A binder for this site on the Zn-ribbon domain-containing OB-fold protein from Bacillales has to cover a sheet of mixed chemistry, where aliphatic and aromatic side chains lie among hydroxyls, arginines and backbone groups that need hydrogen-bond partners once water is displaced. All structures and binding changes described here are computed, and none is confirmed by measurement.

Target sequence: MEMRVLTCTSCGKKMIPTKYTCPACLSNELTESVIDGHGLVYSHTTVSIAPDPFSKDVPYQVILVELENGLRVTGRLLESTVKIGDSVELKELRDSVYWFNLLKVVL

Starting binder: GREEAIRMLEEFLQKNEDNPVIEVATQAVLLDLQPAFSAKVRIELEHAAGGKEKRLVFEFEISPSEESLEEAVRKFMRRLEKAVRELEQ

Backbone model:
């Protein structure tokens, strides 16, 4: 799945389209583009106890994904295990949360 | 309130934007706290430093009946910074 991204034309800061003002320089001059939703797991954590409505989904993974353009995004992983450096792809954007799958080498 | 707690966590992210352990833990709290500021979250963190992966188990608890949300967020940030310093030493 492709991912919509914004780039500030004044300073070059990249961002996801949750706000329409550059967080670095406060410019409103943003350009939208799409990139492949592929990336590498930069960091991850397991949530073992969570509030409703997420209490029934535990344990689940929250990950930071470094995309090809260098942007880091937060998402959830559909799989139950992950390592730093694993390859992932964007599966869907649901309820303002990015959901990823692992890309595994089949041997 | 909730709005101030979110702003405190966002400032913490900006202050610590190059620390992947702090970043992922804070983002996990932001994701879970937005729909409901609930009492307890247990987070397992993995960090690669110096060519070795290190694991930190961090539990964070918000008890709305015992403390304000802002106090809970300050406690979270203080405890996480301490745990990360100890992990990096």

The starting binder, which is the current lead until a mutant improves on it, meets the target mainly through its second helix and first strand.

The first mutant combines V24H and E53D. On the helix, V24 nestles against target S43, H44, T45, V62, I63 and L64, while E53, on the second strand, has no lasting contact. This mutant is expected to be a much weaker binder and is dropped. No reliable bound structure emerges; plausibly the larger, polar histidine cannot fit the valine's niche.

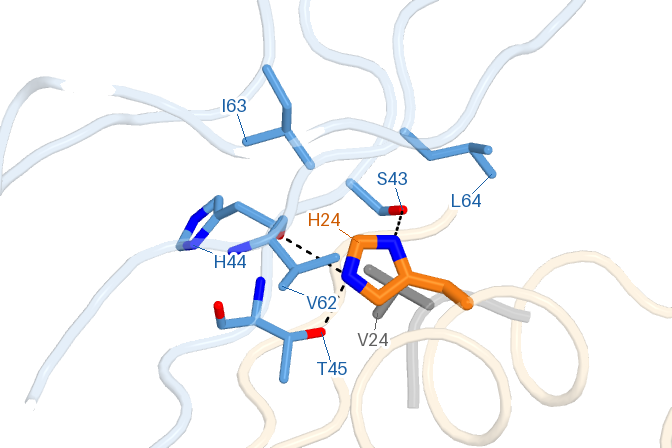
V24H beside target S43, H44, T45, V62, I63 and L64, with the old side chain gray, the new one orange and target residues blue. In every panel, a dashed line is a polar contact in that particular model; the text counts only contacts that most of the models share.

E17L changes a loop residue with a backbone hydrogen bond to target R72, and R42F changes a strand residue that pairs with target S48 and touches I49. Together they are predicted to be harmful, and neither is kept. The binder's placement is uncertain, so contacts cannot apportion the blame.

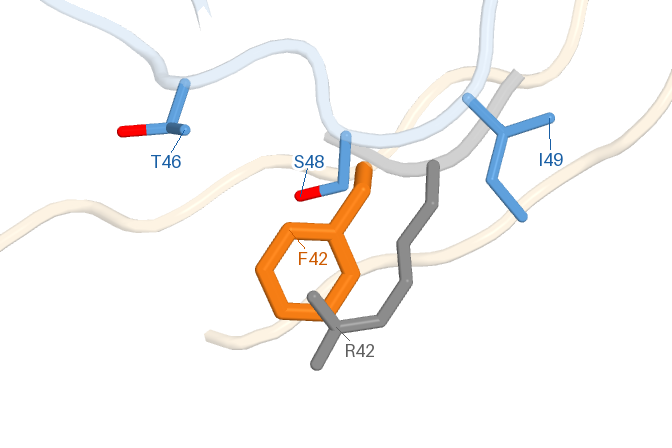
R42F, laid onto the earlier design's pose, with target T46, S48 and I49.

K40M and E44R both alter the first strand, where K40 leans on target I49 and E44 makes backbone hydrogen bonds with target T45 and T46. Predicted binding is about unchanged, so the current lead stays. M40 only grazes target I49 and A50. R44 keeps the backbone bonds, which probably explains why charge reversal is tolerated.

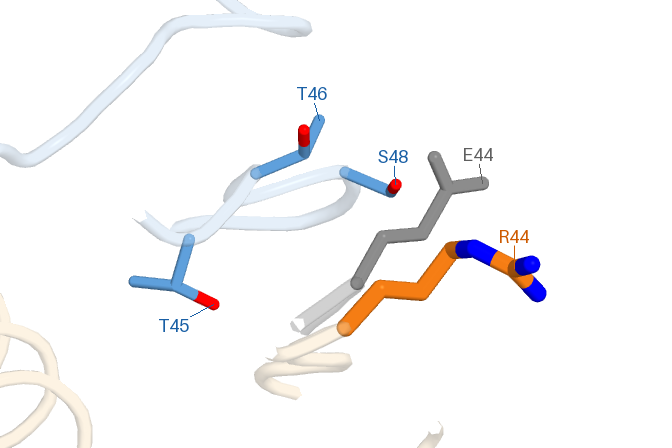
E44R with target T45, T46 and S48.

E44K revisits that partner of target T45 and T46, alongside E53H away from the interface. The pair is predicted to be harmless but brings no gain and is set aside. K44 preserves the same bonds and H53 finds no partner, again suggesting that position 44 works through its main chain.

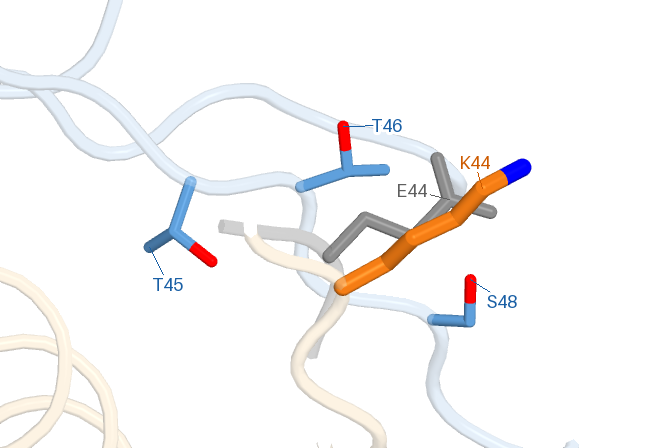
E44K with target T45, T46 and S48.

Next come D32L and K40W. Helix residue D32 touches target P51, hydrogen-bonds to Y60 and forms a salt bridge with R76; the binder's K40 rests on target I49. The result is expected to be a weaker binder and is discarded. It has no dependable pose, though leucine's inability to make aspartate's polar bonds is a possible cause.

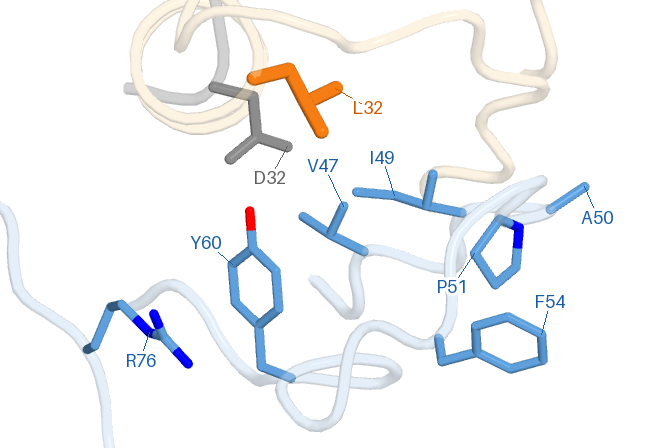
D32L among target V47, I49, A50, P51, F54, Y60 and R76.

I43L reshapes a strand residue lying against target T45, and I62F changes a second-strand residue with no steady target contact. The combination is predicted to be helpful and becomes the current lead. L43 now meets target V47, while F62 stays off the interface. Binder D32 trades target P51 for packing against F54 and Y60, and binder E44 gains a hydrogen bond to target S48. The binder may settle differently on the sheet, though neither mutation is tested alone.

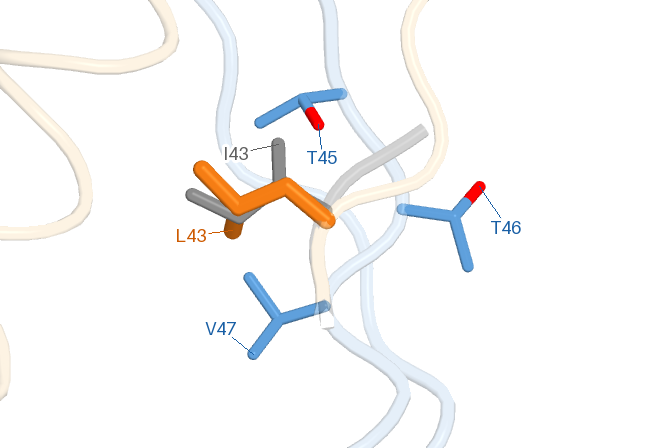
I43L with target T45, T46 and V47.

Q27S shortens a helix residue that touches target L64 and hydrogen-bonds to T74, while E44Q neutralizes one bonded to target T45, T46 and S48. Weaker binding is expected, and both are dropped. S27 still bonds to target T74 but misses L64, and Q44 retains only its backbone bonds. Since position 44 tolerated earlier changes, lost reach at 27 seems the likelier cause, although the lost bond to target S48 may contribute.

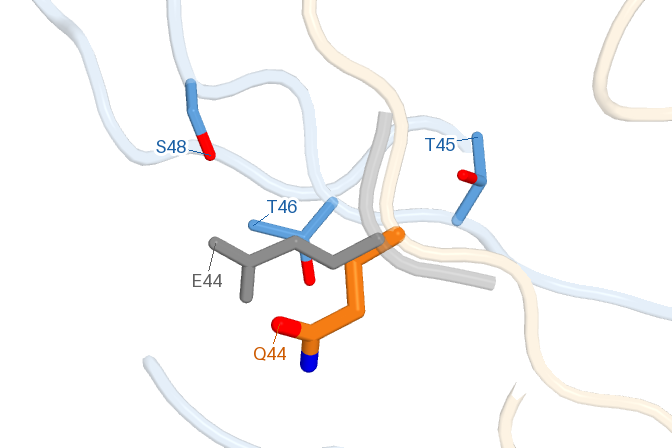
E44Q with target T45, T46 and S48.

D32F replaces the aspartate lying against target F54 and Y60, and A39R enlarges a loop residue touching target P51. This pair is predicted to be very harmful and is not kept. F32 spreads across target V47, A50, P51, F54 and Y60, and R39 adds a salt bridge to target D52. The extra contacts apparently cannot offset the added bulk or the missing hydrogen bond to target Y60.

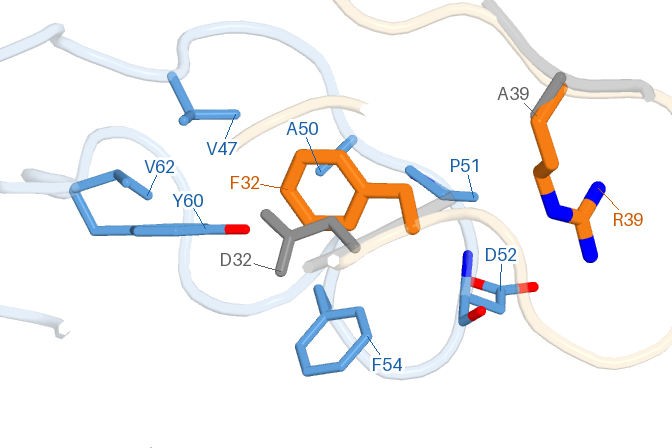
D32F and A39R with target V47, A50, P51, D52, F54, Y60 and V62.

D32G removes that same side chain from target F54 and Y60, while K40E reverses the charge beside target I49. The mutant is expected to be a weaker binder, leaving the current lead in place. Both new residues merely brush the target loop around P51, and binder R42 and E44 lose hydrogen bonds to target S48. Glycine cannot replace the side-chain bond to target Y60 and may also loosen the helix.

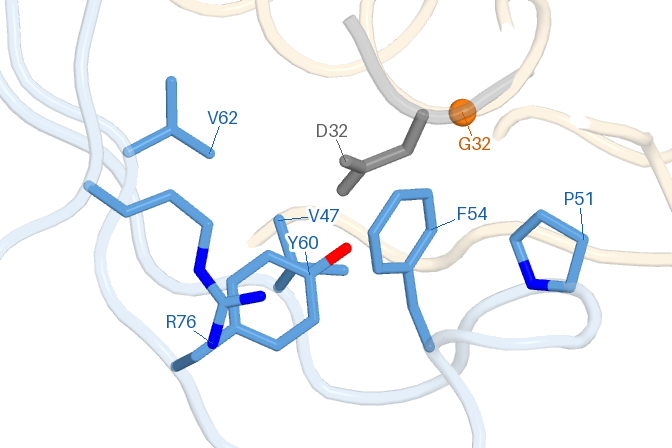
D32G with target V47, P51, F54, Y60, V62 and R76.

S38V, A39G and V41M span the loop and the start of the first strand. S38 has no steady contact, A39 sits on target P51, and V41 skims target I49 and P51. The trio is expected to give a stronger binder and is carried forward. V38 and G39 only graze target P51, but M41 packs against both V47 and P51 of the target. Methionine's reach may fill a gap, though the loop changes could share the credit.

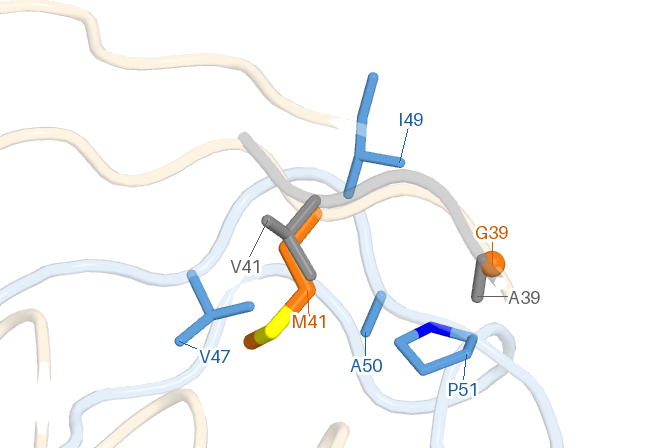
V41M and A39G with target V47, I49, A50 and P51.

D18I, V24S and M41L alter, respectively, a loop residue near target Y42, the valine seated among target S43, H44, T45, V62 and L64, and the methionine on target V47 and P51. Much weaker binding is predicted, and all are discarded. I18 makes a backbone hydrogen bond with target Y42, S24 bonds to target T45, and L41 shifts to target A50. The new bonds seem a poor exchange for lost nonpolar packing, which also recedes at binder Q27 and D32.

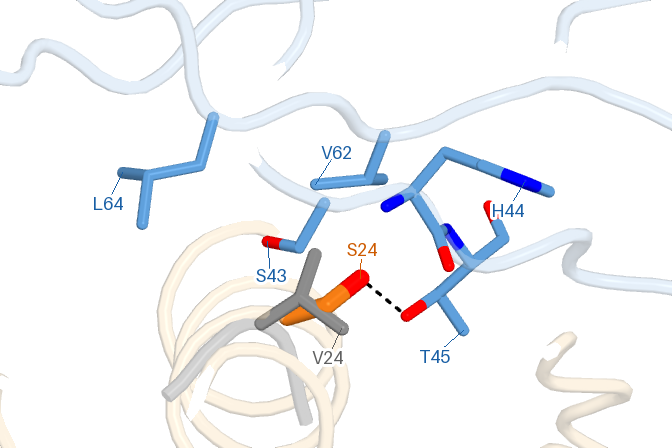
V24S with target S43, H44, T45, V62 and L64.

E23H and L31E both fall on the helix, where E23 touches target L64 and pairs with the charge of target R72, and L31 covers target V62. They are predicted to be very harmful, so the current lead stands. H23 loses its salt bridge, while E31 gains one with target R76 but leaves V62. Binder Q27 also loses its hydrogen bond to target T74. One new ion pair probably cannot repay these losses.

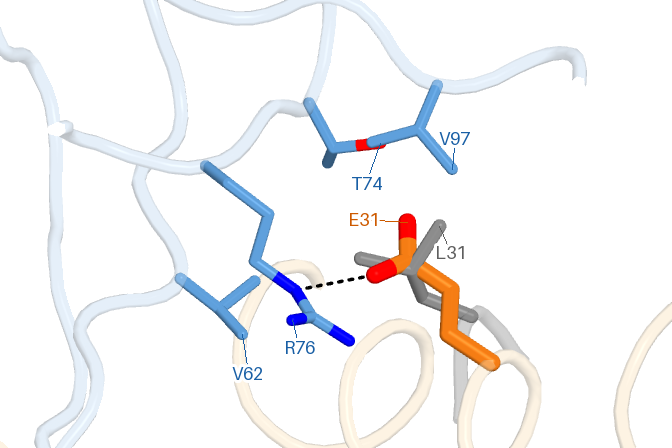
L31E with target V62, T74, R76 and V97.

Another mutant carries N19G, D32L and L43R. Loop residue N19 skims target Y42, D32 engages target F54, Y60 and R76, and L43 lies on target V47. It is expected to be a much weaker binder and is dropped. With no trustworthy pose, the explanation is tentative: it removes polar bonds at 32 and puts a charge against a nonpolar patch at 43.

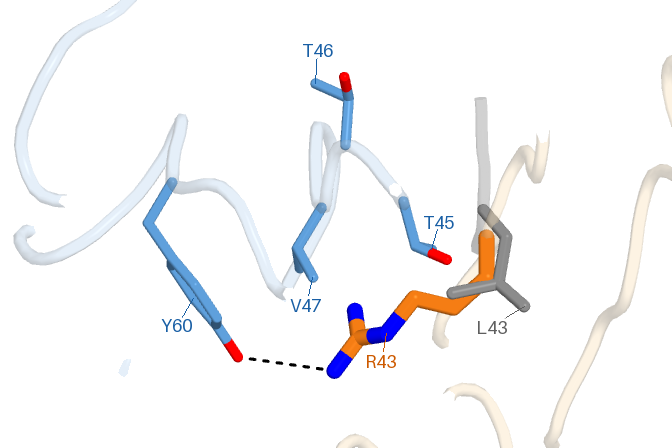
L43R with target T45, T46, V47 and Y60.

R42S and E46Y change strand residues, the first paired with target S48 and I49 and the second resting on target H44. They are predicted to be harmless, with no gain to carry forward. S42 keeps the backbone pairing and adds hydrogen bonds to target S48, and Y46 stays on target H44. Binder D32 loses its salt bridge to target R76, which suggests that this bridge is dispensable.

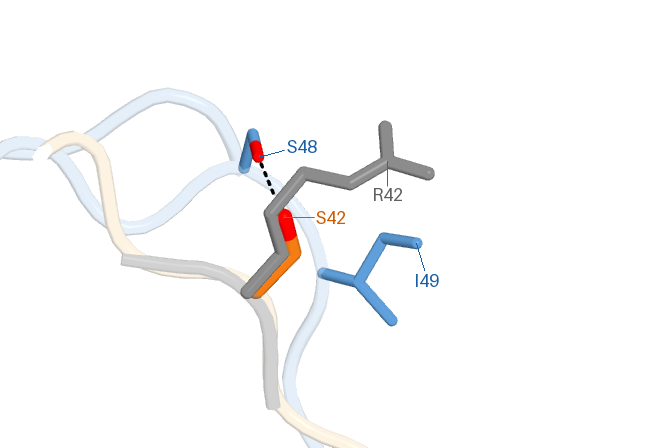
R42S with target S48 and I49.

Q27N, K40M and R42Y follow. Q27 spans target L64 and T74, K40 touches target I49, and R42 runs along target S48 and I49. The set is predicted to be very harmful and is rejected. N27 holds target T74 but falls short of L64, M40 makes only glancing contacts, and Y42 keeps its backbone pairing but stops packing against target S48. K40M was tolerated earlier, so suspicion falls on the shorter amide or the aromatic ring.

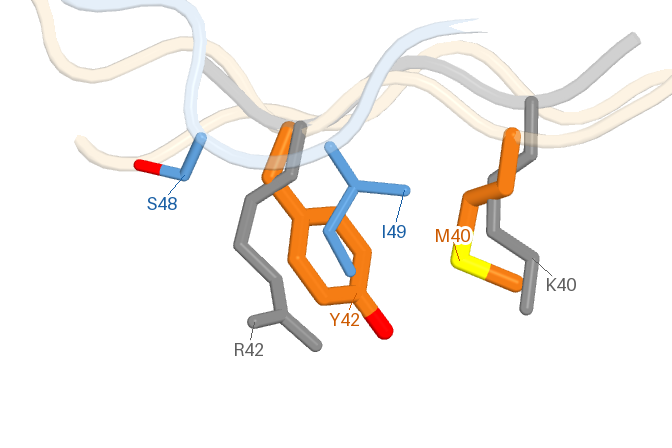
R42Y and K40M with target S48 and I49.

L31M changes the helix residue over target V62, and E46V the strand residue on target H44. This mutant is expected to be a stronger binder and takes over as the current lead. M31 keeps target V62 and extends to R76, while V46 remains against target H44. Flexible methionine may cover more surface and valine may favor the strand conformation, but their contributions are not separated.

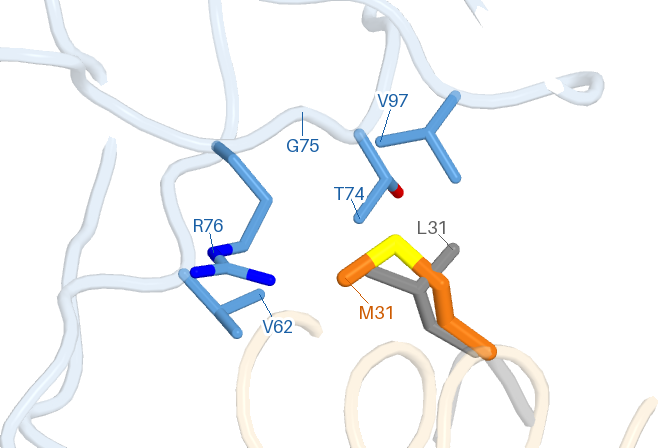
L31M with target V62, T74, G75, R76 and V97.

P35A, in the helix, and L56G, in the second strand, replace residues that have no steady target contact in the current lead. The pair is predicted to be harmful and is left out. A35 reaches target P53 and G56 remains off the interface, yet binder D32 loses its hold on target Y60. An indirect effect on the binder's fold is plausible.

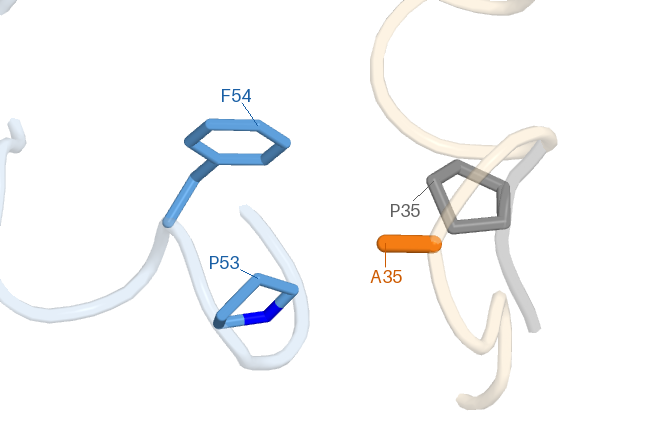
P35A with target P53 and F54.

The best design overall carries L31M, S38V, A39G, V41M, I43L, E46V and I62F. Its interface is modelled with confidence, and it is expected to be a much stronger binder than the start.

Final binder: GREEAIRMLEEFLQKNEDNPVIEVATQAVLMDLQPAFVGKMRLELVHAAGGKEKRLVFEFEFSPSEESLEEAVRKFMRRLEKAVRELEQ

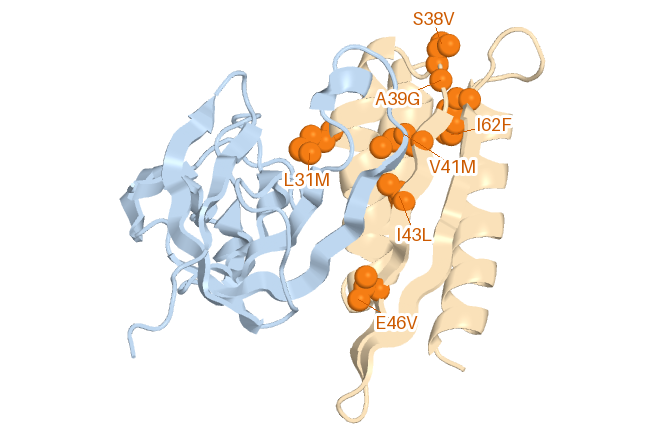
The final complex, with the target pale blue, the binder pale orange and side chains that differ from the start as orange spheres.

The predictions favor a helix lying across the target's sheet. On the binder, that means a compact nonpolar V24 beside target V62 and L64, a glutamine at 27 long enough to span target L64 and T74, and an uncharged M31 reaching target V62 and R76. Acidic residues flank these, with E23 facing target R72 and D32 hydrogen-bonding to target Y60.

They also favor a strand paired with the backbone of target T46, S48 and I49, with nonpolar M41 and L43 covering target V47. Binder positions 44 and 46 accept varied side chains, and 42 accepts arginine or serine. Because mutations always come in groups, the cautions are inferences: avoid polar residues at 24, shorter ones at 27, charges at 31 or 43, aromatics at 42, and replacing the aspartate at 32.